# Side-chain choices in a minibinder for a DNA repair methyltransferase

Our target was methylated-DNA--protein-cysteine methyltransferase from Bacillota.

Target sequence: MEPIHKTIDSPVGPLKITADDHGLISIEFSEGEPDEGPGHHIIDETSSQLLEYFKGERKSFNLPLRLEGTPFQKEVWTSLQEIPYGTTASYQEVAEKIRRPKAVRALGQANKANRFPIVIPCHRVIGKNNQLTGYAGKQVDKKAVLLELEKAFCN

Starting minibinder: MSKLEKFERIVKYFEAIKNKSTREEYILMAARVLEKMVENGSDEKVIDKFARKLEKAIEAWEAAQ

Predicted complex (target, then binder):
């Protein structure tokens, strides 16, 4: 099956969801208009879980991610998913947790390569330089919205 | 009128709409999230930025009526 797409609106702007019959391929911050998309169970489930997350009703995701990357990248992304909802960790803390305390720069690159923002919570990793993640420019504002949303619904 | 009262009024209005459009669903969701953020003392800059997006969505909805 060819990959299919749907764009949904969100507190962080439009999100483009891409999937095929084997799993979720990506979530991207988009400037496109929201659309209904073609009906598809993985797209529909992803949209539903994201809506629940934004409403404060969901704190973790259960989606069939098609993770593609190096063993190191996958180690980083798995570690990110262990950062609790409503909390943050430094790049150094994550590097130490995966037992690679000297790999902070490489960890930052892996964090930036995350194709599933929100679902794999790269926004929960913050740097000492007042950067919220490896994101730049306008996406720093999106991370601030995500973190404040989680704090508002974390009890 | 306080920010909280404004968001509460938006929630009340849009909750009552039957068979909501995608835009109406977004407006309702955004207003409820903003209501919660205000109640919990979220960062004012974050609230203001998100509230601006909600206002633009409402303006677009009004123009389409």
């Amino acid at each position: 099956m060819e990959p299919i797409h749907k764009t949904i609106d969100s507190p962080v702007g439009p999100l483009k969801i891409t999937a095929d019959d084997h799993g979720l391929i990506s979530i991207e911050f988009s400037e496109g208009e929201p659309d209904e998309g073609p009906g598809h169970h993985i797209i529909d489930e992803t949209s539903s879980q994201l809506l629940e997350y934004f409403k404060g009703e969901r704190k973790s995701f259960n989606l069939p991610l098609r993770l593609e990357g190096t063993p190191f990248q996958k180690e980083v992304w798995t570690s990110l998913q262990e950062i609790p909802y409503g909390t943050t960790a430094s790049y150094q803390e994550v590097a130490e947790k995966i037992r690679r305390p000297k790999a902070v720069r490489a960890l930052g690159q892996a964090n930036k390569a995350n194709r599933f923002p929100i679902v794999i919570p790269c926004h929960r990793v913050i740097g000492k330089n007042n950067q919220l993640t490896g994101y730049a420019g306008k996406q720093v504002d999106k991370k601030a919205v995500l973190l404040e949303l989680e704090k508002a619904f974390c009890n | 009128m306080s920010k909280l009262e404004k968001f509460e009024r938006i929630v009340k209005y849009f909750e009552a709409i039957k068979n909501k459009s995608t835009r109406e669903e977004y407006i309702l969701m955004a207003a409820r999230v903003l209501e919660k953020m205000v109640e919990n003392g979220s960062d004012e800059k974050v609230i203001d930025k998100f509230a601006r997006k909600l206002e633009k969505a409402i303006e677009a909805w009004e123009a389409a009526q």

Every structure and binding outcome here was predicted by a computer model, not measured.

## 1. S42H

We began in a binder loop with S42H, which ranked far worse than the start. Ser42 had only grazed the target's Glu148 and Ala152, and with histidine the binder could not be placed reliably. Perhaps the loop had little room for a ring. The start remained our working design.

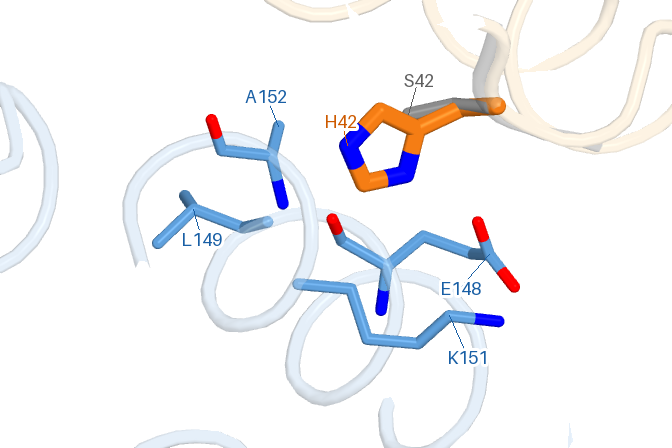
S42H laid onto the earlier pose, with the old side chain gray, the new one orange, and target residues Glu148, Leu149, Lys151 and Ala152 blue. Dashes in these pictures mark polar contacts in a single prediction; the text follows the consensus of the predictions, so the two can differ.

## 2. V46L

Next came V46L, in the binder's third helix, and it ranked worse. Valine had rested against the target's Ala144, Val145 and Glu148, whereas leucine left the binding geometry uncertain. Both are hydrophobic, so the difficulty was probably size or shape.

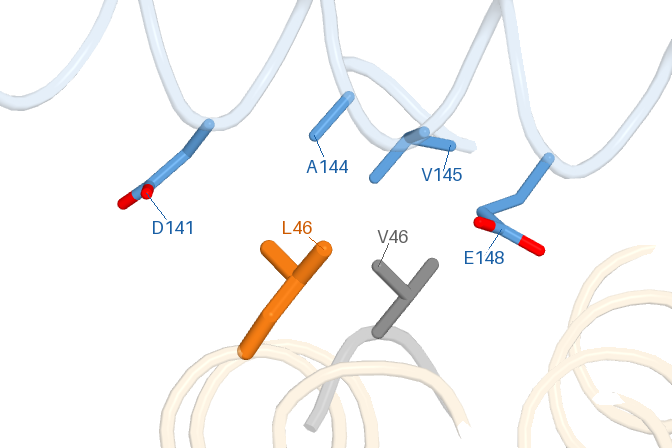
V46L beside target residues Asp141, Ala144, Val145 and Glu148.

## 3. Y26R

On the binder's second helix, Y26R also ranked worse. Tyrosine had lain against the target's Asp9 and Ser10, and arginine gave no dependable pose. You might expect a positive charge to suit that aspartate, but apparently it could not substitute for the ring.

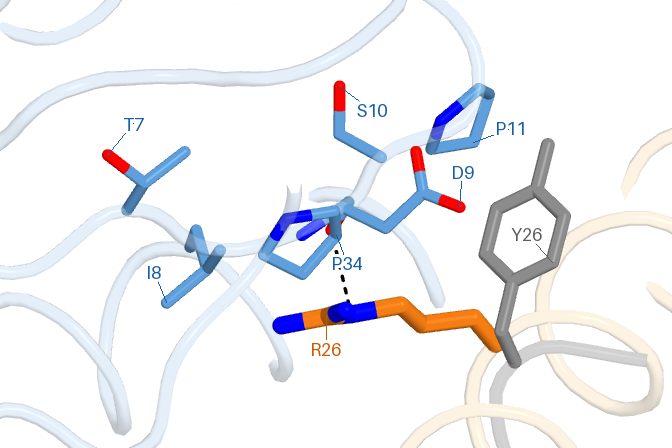
Y26R with target residues including Asp9, Ser10 and Pro11.

## 4. K53V

K53V, in the third helix, ranked far better and became the working design. Lysine had just brushed the target's Pro11, and valine made similarly faint contact with Ser10, Pro11 and Gly13.

Elsewhere, binder Arg23 gained a salt bridge to target Glu33 and contact with Pro34, while binder Met29 and Met37 lost their packing against target Pro11 and Leu149, respectively. A short, uncharged side chain may have let the binder settle more comfortably against this target loop.

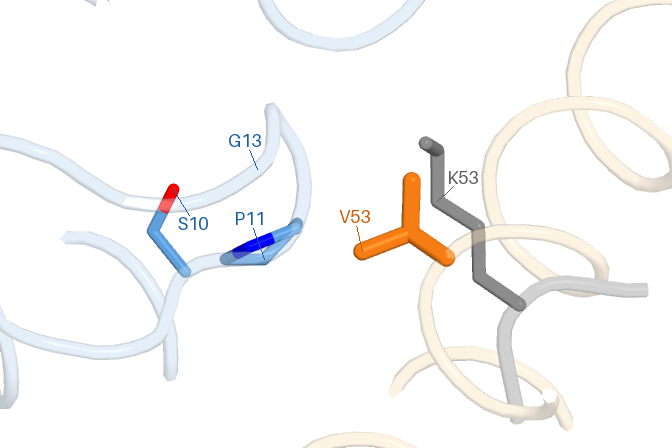
K53V facing target residues Ser10, Pro11 and Gly13.

## 5. F50L

One helical turn back, F50L produced a candidate that ranked worse. Leucine still met the target's Pro11, as phenylalanine had. The two methionine contacts returned, but binder Arg23 let go of target Glu33 and Pro34. The larger ring may have helped set the angle between the proteins.

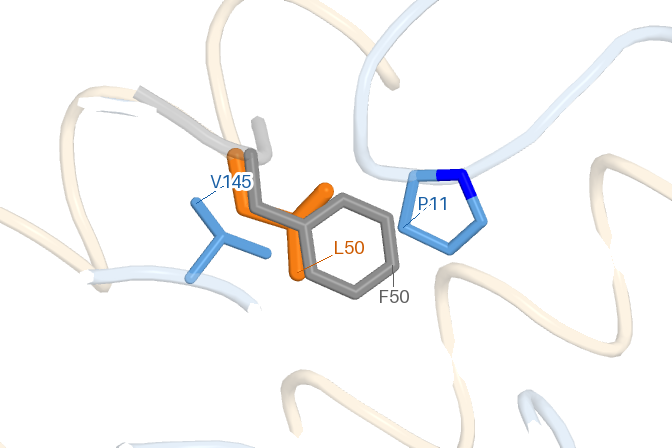
F50L near target residues Pro11 and Val145.

## 6. F50Y

What about F50Y? That ranked worse too. The ring stayed against target Pro11, yet binder Arg23 again lost its salt bridge to target Glu33. Aromatic character alone was evidently not enough, and the added hydroxyl may have been unwelcome in these nonpolar surroundings.

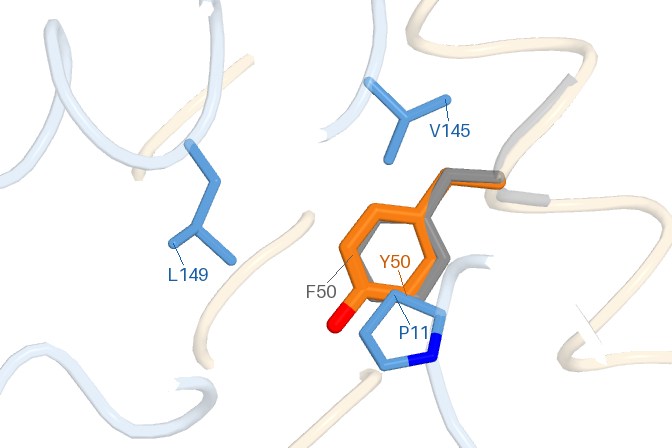
F50Y with target residues Pro11, Val145 and Leu149.

## 7. R23Y

With R23Y, in the second helix, the ranking was far worse. Arginine had formed salt bridges with the target's Asp9 and Glu33 and leaned on Pro34, while tyrosine merely rested against Asp9. Gains elsewhere, including a hydrogen bond from binder Ser42 to target Glu148, did not compensate. This acidic patch seemed to favor a positive partner.

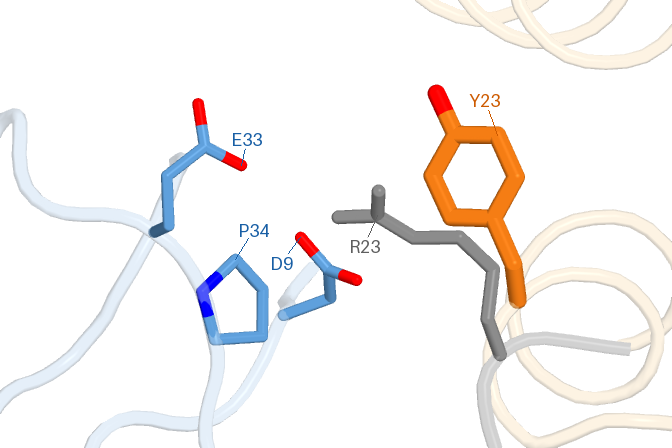
R23Y beside target residues Asp9, Glu33 and Pro34.

## 8. Y26F

The mutation Y26F removed a single hydroxyl, and the candidate ranked far better. Phenylalanine kept the packing against target Asp9 and Ser10 but gave up tyrosine's hydrogen bond to the Ser10 backbone. Meanwhile, binder Asn40 settled against target Ala152, and binder Val53 against target Pro11.

Burying a hydroxyl means stripping away its water, and that hydrogen bond may not have repaid the cost. The working design now carried K53V and Y26F.

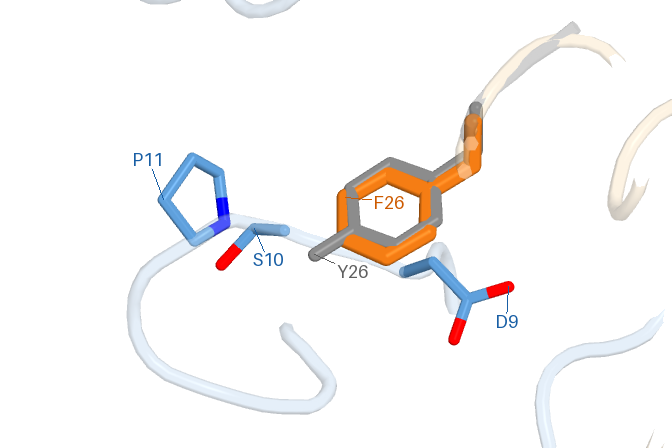
Y26F alongside target residues Asp9, Ser10 and Pro11.

## 9. F26N

At the same position, F26N ranked far worse. Where phenylalanine had covered the target's Asp9 and Ser10, asparagine yielded no trustworthy arrangement of the complex. A small polar amide presumably could not supply the broad face of a ring.

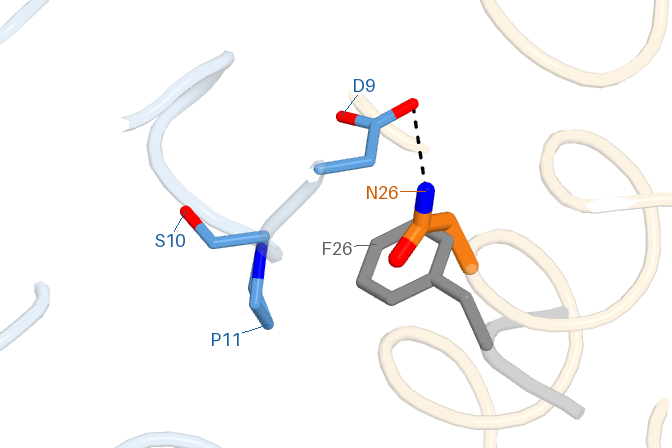
F26N with target residues Asp9, Ser10 and Pro11.

## 10. V53K

V53K restored the original lysine and ranked far worse. Valine's packing against target Pro11 gave way to glancing contacts with Pro11, Val12 and Gly13. Binder Arg23 lost both salt bridges, and binder Phe50 left target Val145, although binder Thr22 gained a hydrogen bond to target Glu36. We had now seen valine outrank lysine in two backgrounds.

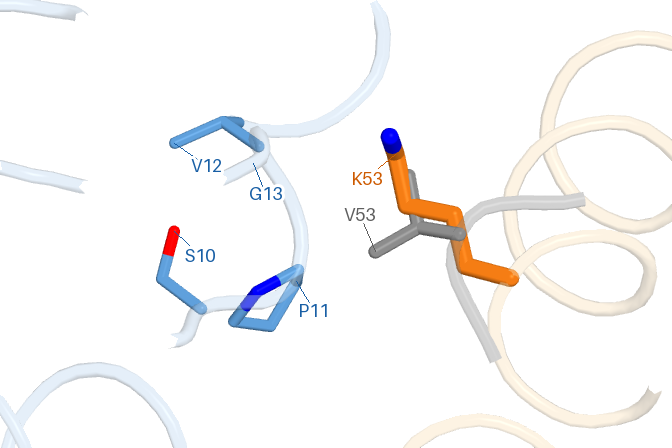
V53K beside the target stretch from Ser10 to Gly13.

## 11. A30M

Back on the second helix, A30M ranked far worse. Alanine had made no lasting contact with the target, while methionine reached its Pro11. Binder Phe50 took over from binder Val33 against target Leu149, and both salt bridges from binder Arg23 disappeared. The added bulk probably made a local contact at the expense of the overall fit.

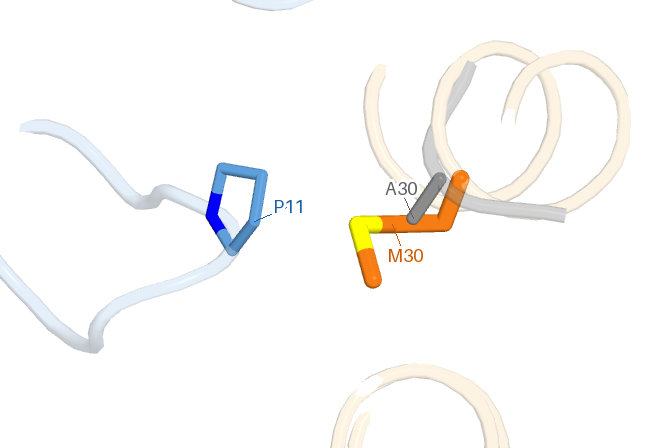
A30M next to target residue Pro11.

## 12. V33I

V33I added just one carbon to the second helix, and it ranked far worse. Isoleucine kept valine's contacts with target Leu149 and Phe153 and also reached Phe54. However, binder Asn40 lost its packing on target Ala152, as did binder Phe50 on target Val145. Even this small addition may have propped the surfaces apart.

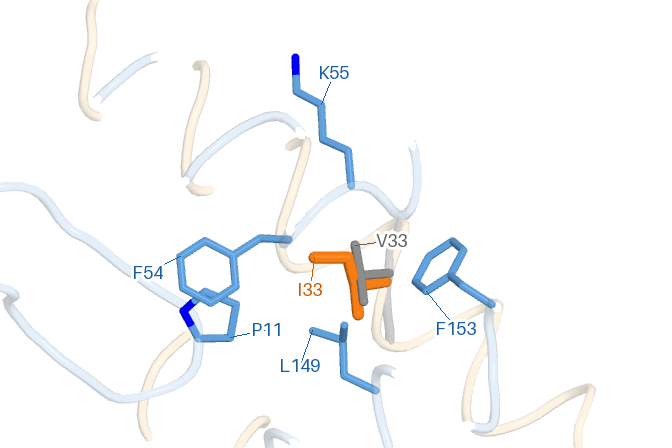
V33I among target residues including Phe54, Leu149 and Phe153.

## 13. K45R

The ranking was essentially unchanged by K45R, in the third helix. Neither lysine nor arginine engaged the target steadily, and the charge stayed positive, which likely explained the indifference. The working design kept its lysine.

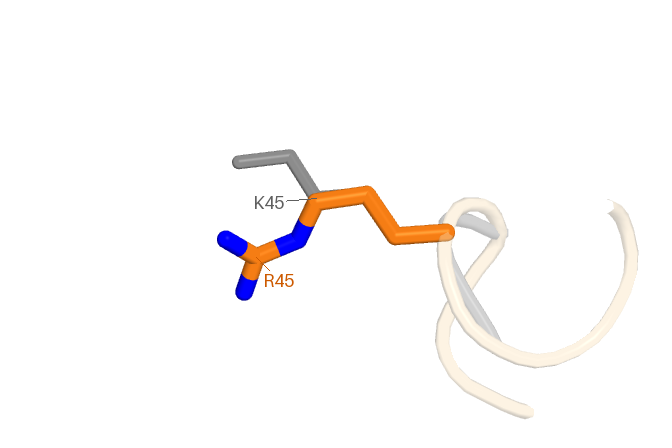
K45R, with no target residue near enough to be drawn.

## 14. N40Q

N40Q, in the second helix, ranked about the same and was not carried forward. Glutamine still lay against target Ala152 but lacked asparagine's hydrogen bond to its backbone, and binder Val33 lost its packing on target Leu149. That hydrogen bond therefore appeared to contribute little.

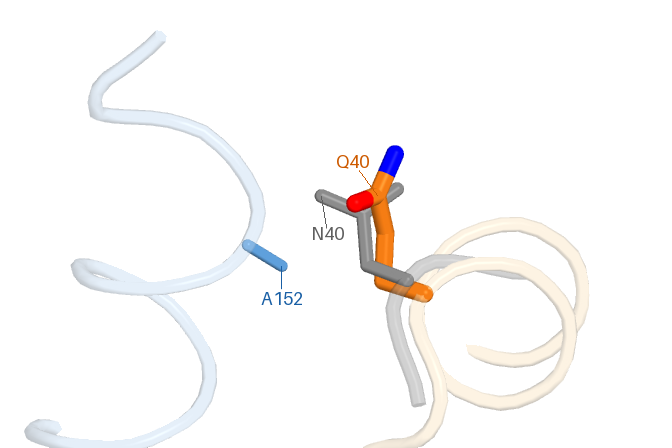
N40Q next to target residue Ala152.

## 15. K49E

Reversing a charge on the third helix with K49E gave a worse ranking. Lysine had formed a salt bridge with the target's Asp141. Glutamate touched both Asp141 and Val145 but brought two negative charges together, and binder Phe50 lost its hold on target Val145. Trading attraction for repulsion was the likely cause.

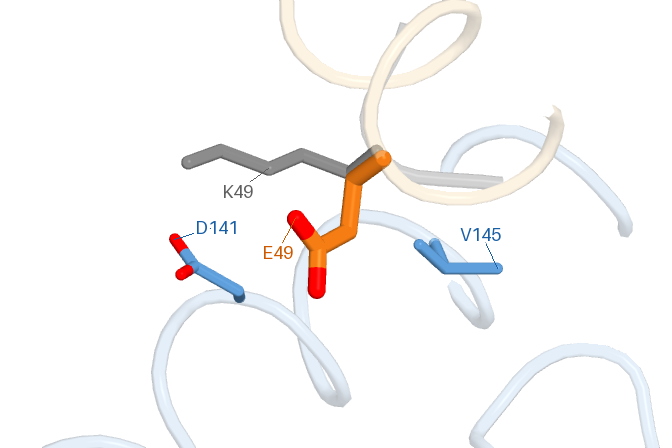
K49E facing target residues Asp141 and Val145.

## 16. F26I

The F26I candidate ranked far worse. Isoleucine met target Asp9 and Ser10, as phenylalanine had, but binder Arg23 lost its salt bridge to Asp9 and binder Asn40 its packing on target Ala152. Target Glu148 exchanged a hydrogen bond with the backbone of binder Asp43 for one with binder Ser42. Hydrophobicity alone seemed insufficient without the flat ring.

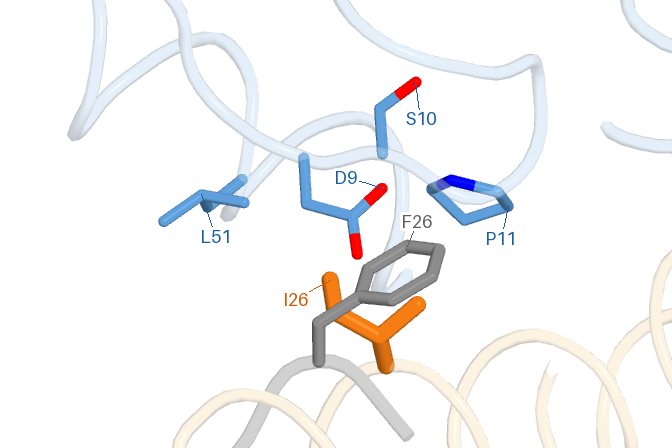
F26I with target residues Asp9, Ser10, Pro11 and Leu51.

## What the predictions favored

So where did we end up? The best design was candidate 8, which carried K53V and Y26F, ranked far better than the start and had a confidently predicted interface.

Final sequence: MSKLEKFERIVKYFEAIKNKSTREEFILMAARVLEKMVENGSDEKVIDKFARVLEKAIEAWEAAQ

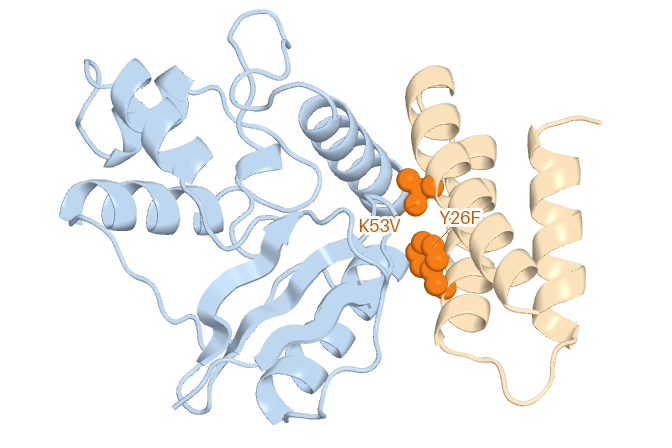
The whole final complex, with the target pale blue, the binder pale orange, and the Y26F and K53V side chains as orange spheres.

The predictions favored a close, mostly nonpolar fit around the target's Asp9, Ser10 and Pro11. On the binder, that meant phenylalanines at 26 and 50, a compact valine at 53 and a small alanine at 30. They also favored positive charges opposite the target's acids, with binder Arg23 facing Asp9 and Glu33, and binder Lys49 facing Asp141.

Along the target's helical surface from Ala144 to Phe153, binder Val33 and Val46 each outranked a slightly larger replacement. The binder's Met29, Lys36, Met37 and Asp43 also formed part of the interface, although their preferences went untested, while its positions 40 and 45 tolerated conservative mutations.

The things to avoid in the binder, by these predictions, were extra bulk at 30, 33, 42 or 46, a hydroxyl or a missing ring at 26 or 50, lysine at 53, and loss of the positive charge at 23 or 49.